Design review: a nanobody against a RelE/ParE family toxin

The surface this nanobody covers is a largely helical face of a type II toxin-antitoxin system RelE/ParE family toxin from Alphaproteobacteria. One helix presents several glutamates, another presents an exposed phenylalanine among small residues, and a hydrophobic strand runs alongside. All structures and binding outcomes here come from computation, and none has been measured.

Target sequence: MRRRRLVIAPEAEADLVEIEEQLLRVASSRTTNAFLGRIFAFLGGLQTASERGHRRDDIRRRLRIIGFERRLTIAFAVHEDRVDILRVFRAGRDWEAEFDEG

Starting nanobody (VHH): QVQLQESGGGLVQAGGSLRLSCAGSGRIISSYLVAWFRQAPGKEREFVSSIRGRGGATVYRDSVKGRFTIARDNAANAVYLQMNSLKPEDTAVYYCAAFSLTEGKWYWGQGTQVTVSS

The two are predicted to dock like this:
């Protein structure tokens, strides 16, 4: 199975920090702990199962979109030797408008 | 392979301070994220604070903001949690956890006891 290097773009890091802060404000500790663990495990898993999700080359070359637990939309790009996590949006966001403005 | 070990726990009077350390057998600087969790007897494990390797962004649960500070020391290959103004409700086993981007895995320590007496 092909293994690719995982790279998290600065914008995706900011997205993740915001999501963590929002969860800590409103969710129980168990919910927050479990969800954070699953988010990062899912991102790590893209290193060996990178060619997942829906291709959206119409928006950006190599762009893929995948939903996580119907709570997040993850935008990522797959290259030969790496996978770039570009953005992490909350479900229900008009992510296409925000992504294109970048 | 990263193995984590917490230290610095103990018994302290309310209002006092402790500094917890999380050190790894591997290079902790290769961790994308290091987080502290805690678990009091009869309660579920809860998130306390995290720090990212790149950029150094920090996150704190609201009940510890202003009292706890998380910091990374790359030269010592360690992450610290400075706990000030301790309260009895901070009594718990504190766990360190790290996520390695390179390995795509979480690593957990075994925990260190913090007891805050009134």
């Amino acid at each position: 199975m092909r293994r690719r290097r995982l790279v998290i773009a600065p914008e995706a890091e900011a997205d993740l920090v915001e999501i963590e802060e929002q969860l800590l404000r409103v969710a129980s500790s168990r919910t927050t702990n479990a969800f954070l663990g699953r988010i990062f495990a899912f991102l790590g898993g893209l290193q060996t199962a990178s060619e997942r999700g829906h291709r959206r080359d119409d928006i950006r070359r190599r762009l893929r979109i995948i939903g996580f637990e119907r709570r997040l939309t993850i935008a990522f790009a797959v290259h030969e030797d790496r996978v770039d996590i570009l953005r992490v949006f909350r479900a229900g966001r008009d992510w296409e408008a925000e992504f294109d403005e970048g | 392979q990263v193995q984590l070990q917490e230290s610095g726990g103990g018994l302290v009077q309310a209002g006092g301070s402790l500094r917890l350390s999380c050190a790894g057998s591997g290079r902790i600087i290769s961790s994308y994220l290091v987080a502290w969790f805690r678990q009091a007897p009869g309660k579920e494990r809860e998130f306390v604070s995290s720090i990212r390797g790149r950029g150094g962004a920090t996150v704190y649960r609201d009940s510890v903001k202003g009292r706890f500070t998380i910091a990374r020391d790359n030269a010592a290959n360690a992450v610290y949690l400075q706990m000030n103004s301790l309260k009895p409700e901070d009594t718990a086993v504190y766990y360190c956890a790290a996520f390695s981007l390179t390995e795509g895995k979480w690593y957990w320590g075994q925990g260190t006891q913090v007891t805050v007496s009134s």

Residues are numbered sequentially along each chain, not by an antibody scheme. In the starting model, the binder's CDR1 lies over the target's F40, CDR2 faces the acidic helix from E13 to E21, and CDR3 reaches from the strand at L6 and I8 to G37 and Q47. Framework residues meet the target between L24 and N33. The starting design serves as the current lead until a candidate outranks it.

Candidate 1. The edit is L33->F in CDR1, where the binder's leucine packs against the target's F40. With it in place, the binder is predicted to bind worse, and the current lead stays. The model cannot place the variant on the target with confidence, so there are no new contacts to read. A larger, purely hydrophobic side chain is apparently not enough to improve this position.

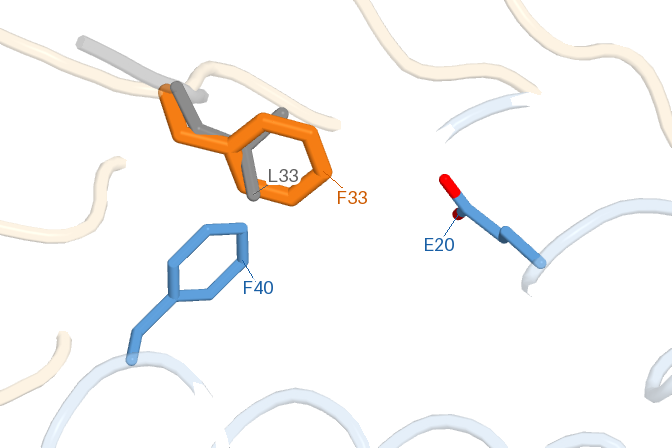
L33->F near the target's E20 and F40, with the old side chain in gray, the new one in orange and target residues in blue. Each close-up shows one of several predicted models, with close polar atoms joined by dashes; the description keeps to bonds found in a majority of the models.

Candidate 2. L101->V changes a CDR3 leucine that rests on the target's L6 and I8 while its backbone hydrogen-bonds to Q47. Set against the target, this variant shows a predicted loss in affinity and is dropped. No reliable pose emerges. Valine is shorter and branches next to the backbone, so it may fall short of the hydrophobic strand.

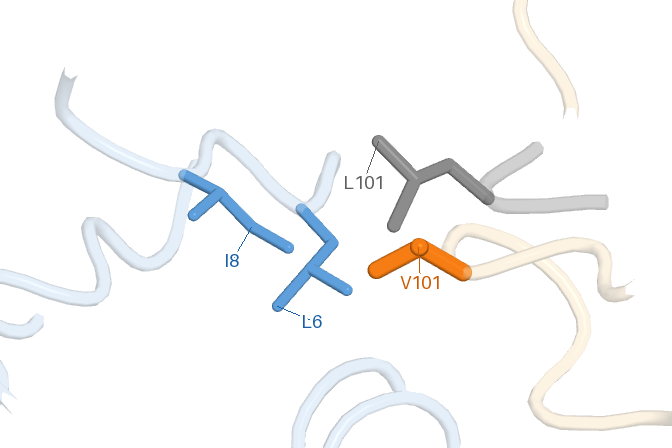
L101->V laid onto the current lead's pose, with the target's L6 and I8.

Candidate 3. L101->F puts an aromatic ring in place of the same leucine, the binder's contact with the target's L6, I8 and Q47. The expected effect on affinity is detrimental, and L101 stays. The binding mode is again uncertain. Since a smaller and a larger hydrophobic residue both fare worse, the site probably selects for leucine's shape as well as its greasiness.

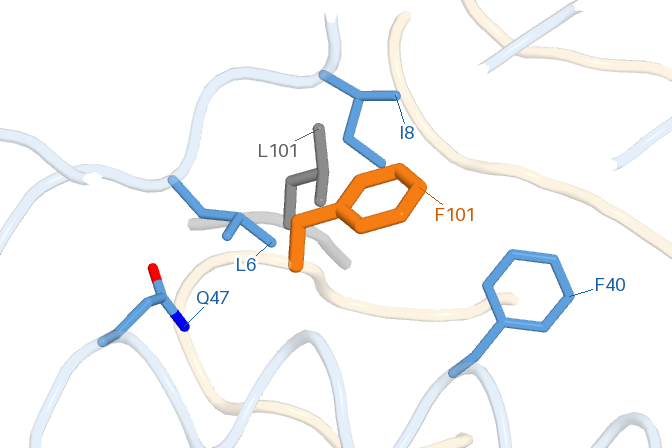
L101->F overlaid on the current lead's pose, beside the target's L6, I8, F40 and Q47.

Candidate 4. V59->P alters a CDR2 valine that lies against the target's E20 and E21. With proline here, the binder is predicted to hold the target less well, so the edit is discarded. The model settles on no dependable complex. Proline removes a backbone amide hydrogen and restricts the chain, which could distort the segment that faces the acidic helix.

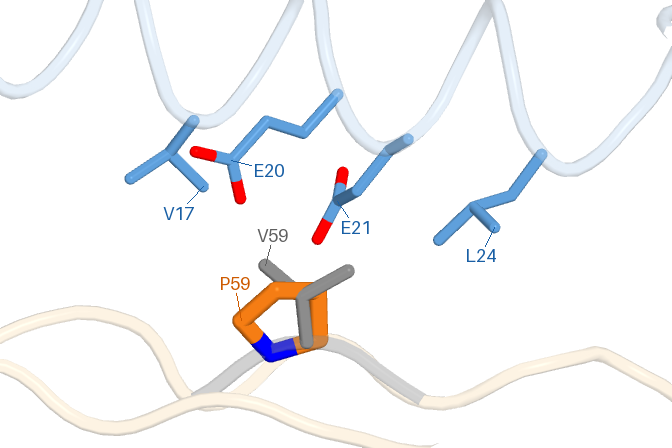
V59->P placed on the current lead's pose, facing the target's V17, E20, E21 and L24.

Candidate 5. Y32->F removes the hydroxyl from a CDR1 tyrosine that touches the target's I8, E13 and F40. The variant gives a computed loss in affinity and is not kept. Its placement on the target is unresolved. Because the ring is preserved, the result points to the hydroxyl, which plausibly suits a spot where hydrophobic surface meets the carboxylate of E13.

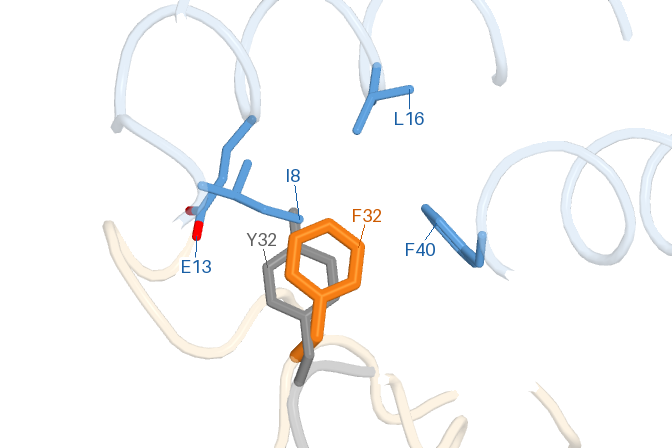
Y32->F among the target's I8, E13, L16 and F40.

Candidate 6. V59->A trims the binder valine that sits on the target's E20 and E21. The modelled effect on affinity is unfavorable, and V59 remains. No trustworthy pose is available. Glutamates have nonpolar stems that valine can cover, and alanine probably covers too little. Together with the proline result, this suggests that both side-chain bulk and an ordinary backbone matter here.

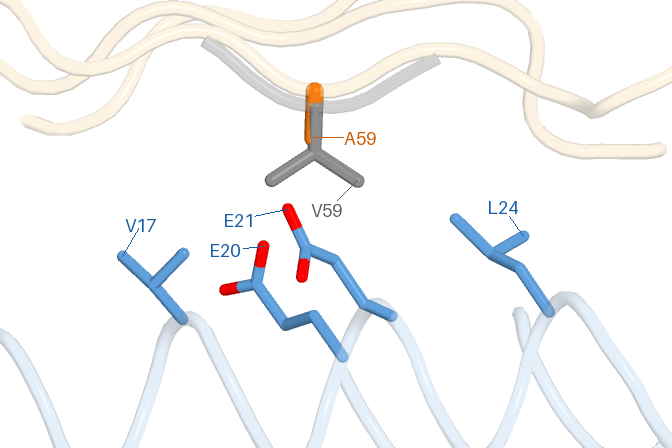
V59->A superimposed on the current lead's pose, with the target's V17, E20, E21 and L24.

Candidate 7. W106->F shrinks a CDR3 tryptophan that lies on the target's G37 and F40. With this edit, binding is predicted to weaken, and the current lead is unchanged. The variant cannot be positioned with any certainty. A glycine leaves a flat patch of helix backbone exposed, and tryptophan's broad ring system likely covers it better than a smaller side chain can.

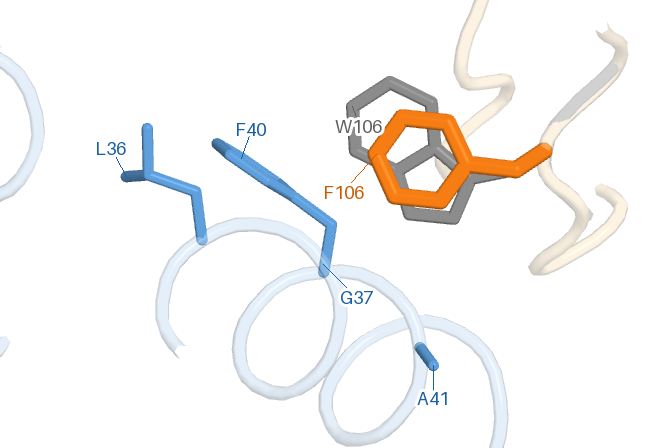
W106->F laid onto the current lead's pose, over the target's L36, G37, F40 and A41.

Candidate 8. G104->Y adds a large side chain to a CDR3 glycine that only grazes the target's G44 and Q47. The variant comes out with a predicted drop in affinity and is set aside. It yields no convincing complex. There may be too little room for a side chain, or the loop may need a backbone conformation that glycine adopts most easily.

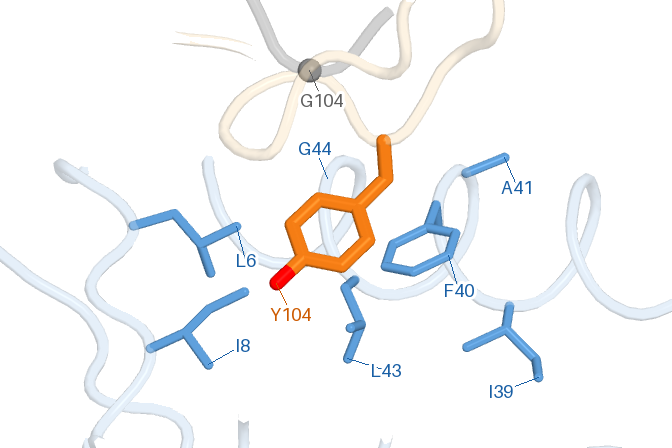
G104->Y overlaid on the current lead's pose, near the target's L6, I8, F40, L43 and G44.

Candidate 9. R54->S replaces a CDR2 arginine that forms a salt bridge with the target's E13 and hydrogen-bonds to the backbone of I8. The expected effect on affinity is harmful, so R54 is retained. The model offers no firm pose. Serine has neither arginine's reach nor its charge, and presumably gives up both interactions.

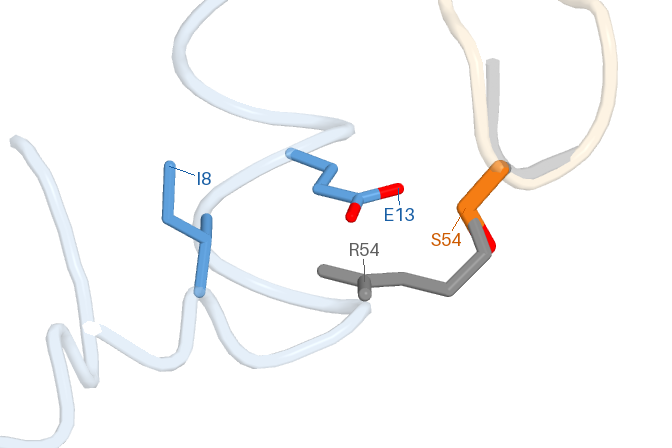
R54->S beside the target's I8 and E13.

Candidate 10. G104->Q tries a flexible, polar side chain at the binder glycine that brushes the target's G44 and Q47. With glutamine in place, the binder is predicted to bind worse, and the edit is dropped. Its pose is also in doubt. Two quite different replacements both lose ground, which supports the idea that this loop benefits from having no side chain here.

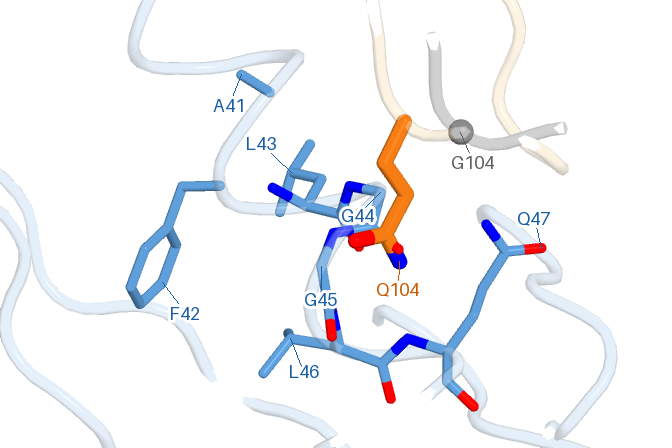
G104->Q placed on the current lead's pose, alongside the target's stretch from A41 to Q47.

Candidate 11. K105->E reverses the charge of a CDR3 residue that has no consistent contact with the target. This variant shows a predicted gain in affinity and becomes the current lead, so E105 is carried forward. The glutamate makes no lasting contact either, and the contacts therefore do not explain the gain. An effect on loop conformation or longer-range electrostatics is possible, but remains a guess.

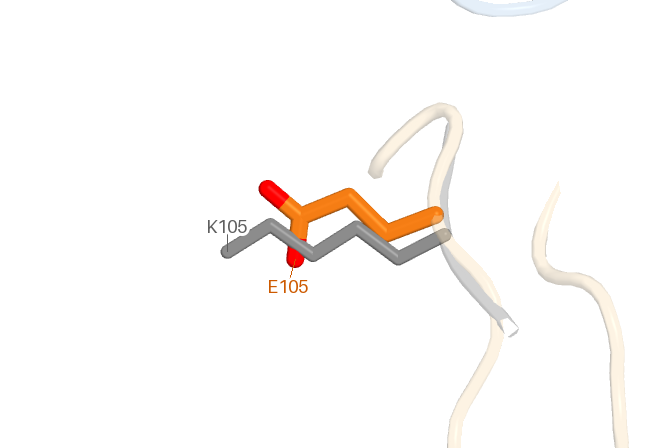
K105->E, with no target residue close enough to be drawn.

Candidate 12. R54->S is now made on the current lead carrying E105, where the arginine still engages the target's E13 and the backbone of I8. The computed effect on affinity is detrimental, and the edit is left out. Once more the complex is poorly defined. Seeing this in both backgrounds strengthens the inference that a short, neutral residue is a poor substitute beside the acidic helix.

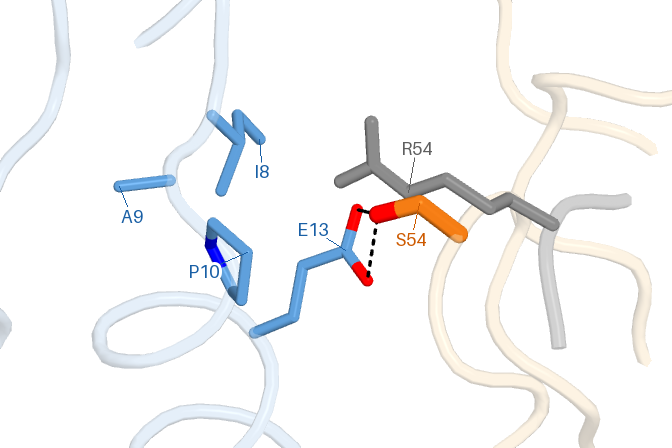
R54->S near the target's I8, A9, P10 and E13.

Candidate 13. L33->Y replaces the CDR1 leucine that contacts the target's F40. With tyrosine in place, the binder is predicted to bind far better, and this design, carrying L33->Y + K105->E, becomes the current lead. Y33 packs against the target's E20, L36 and F40 and hydrogen-bonds to E20. The surrounding interface shifts too. The binder's S50 gains a hydrogen bond to E20, and its F47 gains a backbone hydrogen bond to S29 while losing contact with L36. The binder's E44 stops packing against the target's R30, and R54 loses its salt bridge to E13. Tyrosine likely fits because its ring covers hydrophobic surface while its hydroxyl satisfies the neighboring carboxylate. Phenylalanine's poorer showing agrees with that reading, although it was tried without E105.

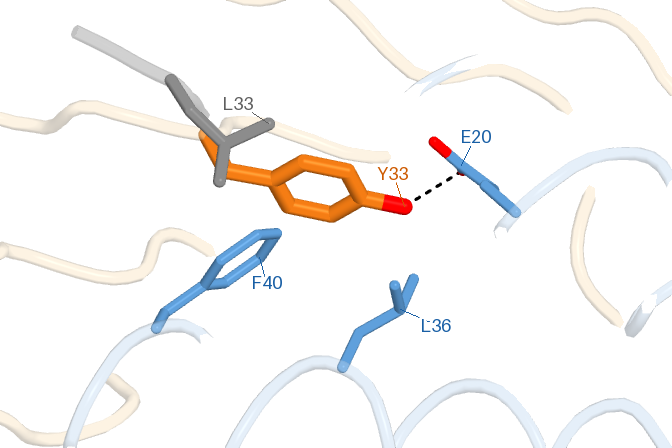
L33->Y with the target's E20, L36 and F40.

Candidate 14. S50->W exchanges the small CDR2 serine that now hydrogen-bonds to the target's E20 for a bulky aromatic. The variant suffers a large predicted loss in affinity and is discarded. No credible pose is found. Tryptophan removes the serine hydroxyl and probably crowds the space where the binder's Y33 and R52 also meet E20.

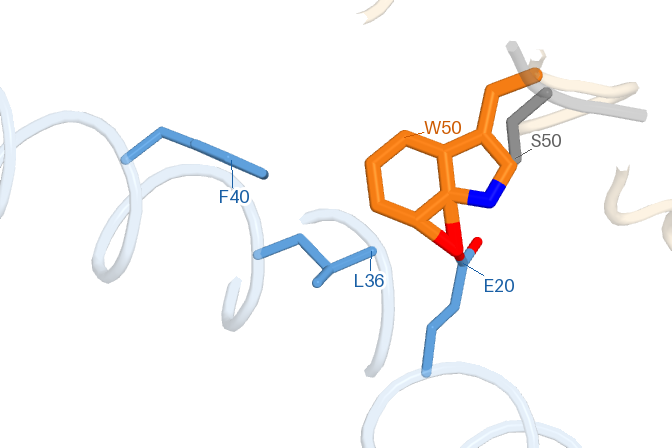
S50->W next to the target's E20, L36 and F40.

Candidate 15. Y32->R changes the binder tyrosine that, in the current lead, packs on the target's I8, E13 and F40 and hydrogen-bonds to E13. The expected effect on affinity is strongly detrimental, and Y32 stays. Despite the nearby glutamate, the arginine keeps no stable contact with the target. Taken with the phenylalanine result, this suggests that the position needs ring and hydroxyl together, and that a complementary charge cannot replace them.

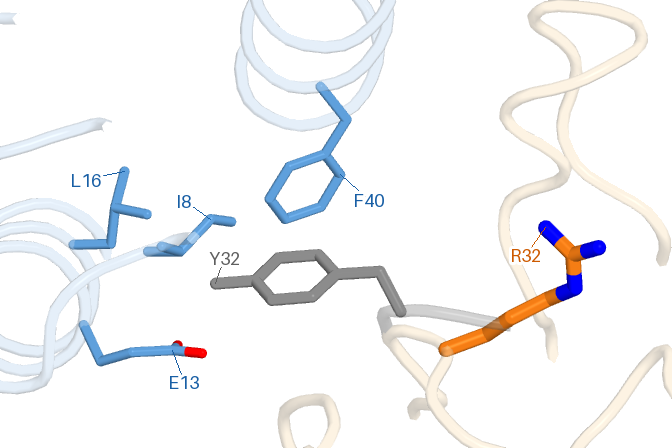
Y32->R among the target's I8, E13, L16 and F40.

Candidate 16. W106->L replaces the CDR3 tryptophan, which in the current lead rests on the target's N33 and G37. With leucine there, the binder is predicted to bind far worse, so the tryptophan is kept. The model gives no assured placement. As with phenylalanine, the likely problem is too little flat surface to lay across this shallow part of the helix.

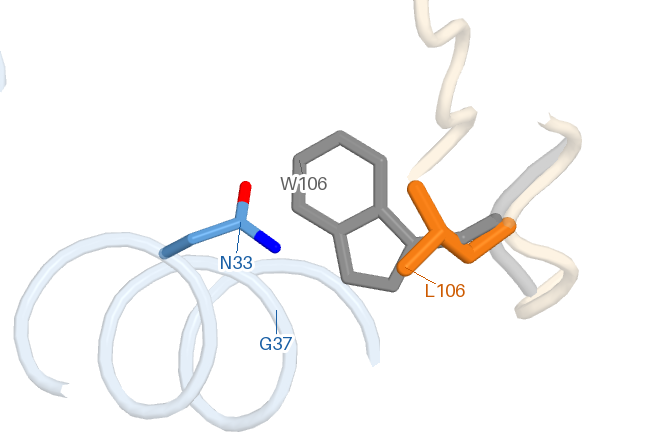
W106->L superimposed on the current lead's pose, with the target's N33 and G37.

Candidate 17. Y33->P replaces the binder tyrosine that hydrogen-bonds to the target's E20 and packs against E20, L36 and F40. The variant shows a large computed loss in affinity and is not adopted. Its binding mode is unresolved. Proline can supply neither the aromatic packing nor the hydrogen bond, and it may also disturb the backbone at the end of CDR1.

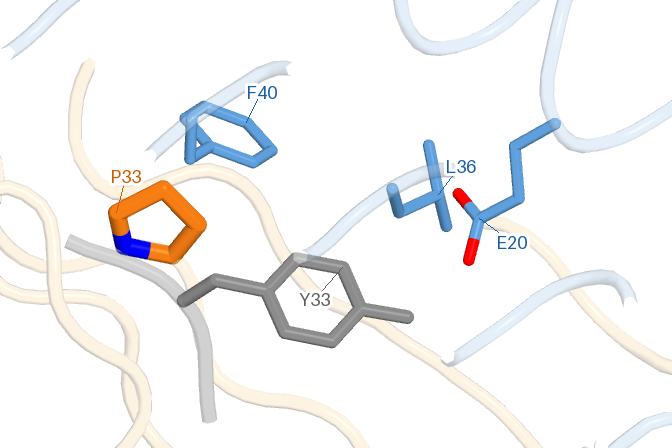
Y33->P near the target's E20, L36 and F40.

The best design overall is candidate 13, with L33->Y + K105->E. It is predicted to bind far better than the starting nanobody, and its interface is modelled with confidence.

Final sequence: QVQLQESGGGLVQAGGSLRLSCAGSGRIISSYYVAWFRQAPGKEREFVSSIRGRGGATVYRDSVKGRFTIARDNAANAVYLQMNSLKPEDTAVYYCAAFSLTEGEWYWGQGTQVTVSS

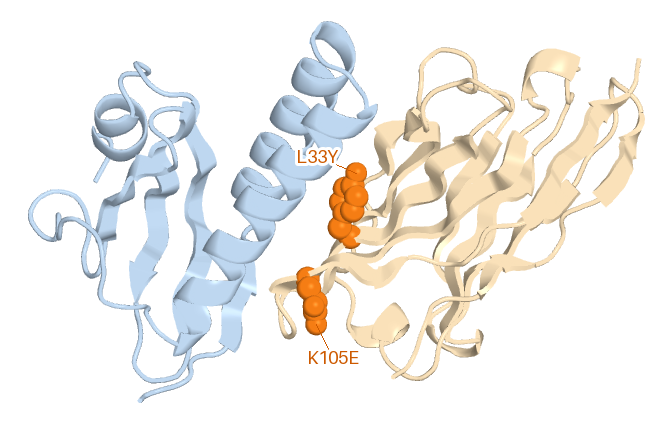
The whole final complex, with the target in pale blue, the binder in pale orange and the side chains changed by L33->Y + K105->E as orange spheres.

On this target, the predictions favor hydrophobic cover around F40, combined with hydrogen-bond donors for E13 and E20. The binder's Y32 and Y33 do both jobs, each packing on F40 while bonding to a glutamate, E13 for Y32 and E20 for Y33. In CDR2, a small hydroxyl at S50 also serves E20, and V59 covers the target's E20 and E21. The binder's R52, never varied, forms salt bridges with E13 and E20. Arginine is preferred over serine at binder position 54, though that comparison predates Y33 and R54 is not among the final contacts.

In CDR3, the predictions favor leucine at 101 against the target's L6 and F40, glycine at 104, and tryptophan at 106 over the target's N33 and G37. Glutamate is preferred to lysine at 105, for reasons the contacts do not reveal. The binder's F99, on the target's G37, F40 and A41, and its framework F37 and F47, on N33 and L24 respectively, complete the modelled interface but were not varied.

The predictions argue against phenylalanine in place of either tyrosine, arginine at 32, proline at 33 or 59, and alanine at 59. They also disfavor added bulk at 50 or 104, a smaller or larger residue at 101, and a smaller one at 106.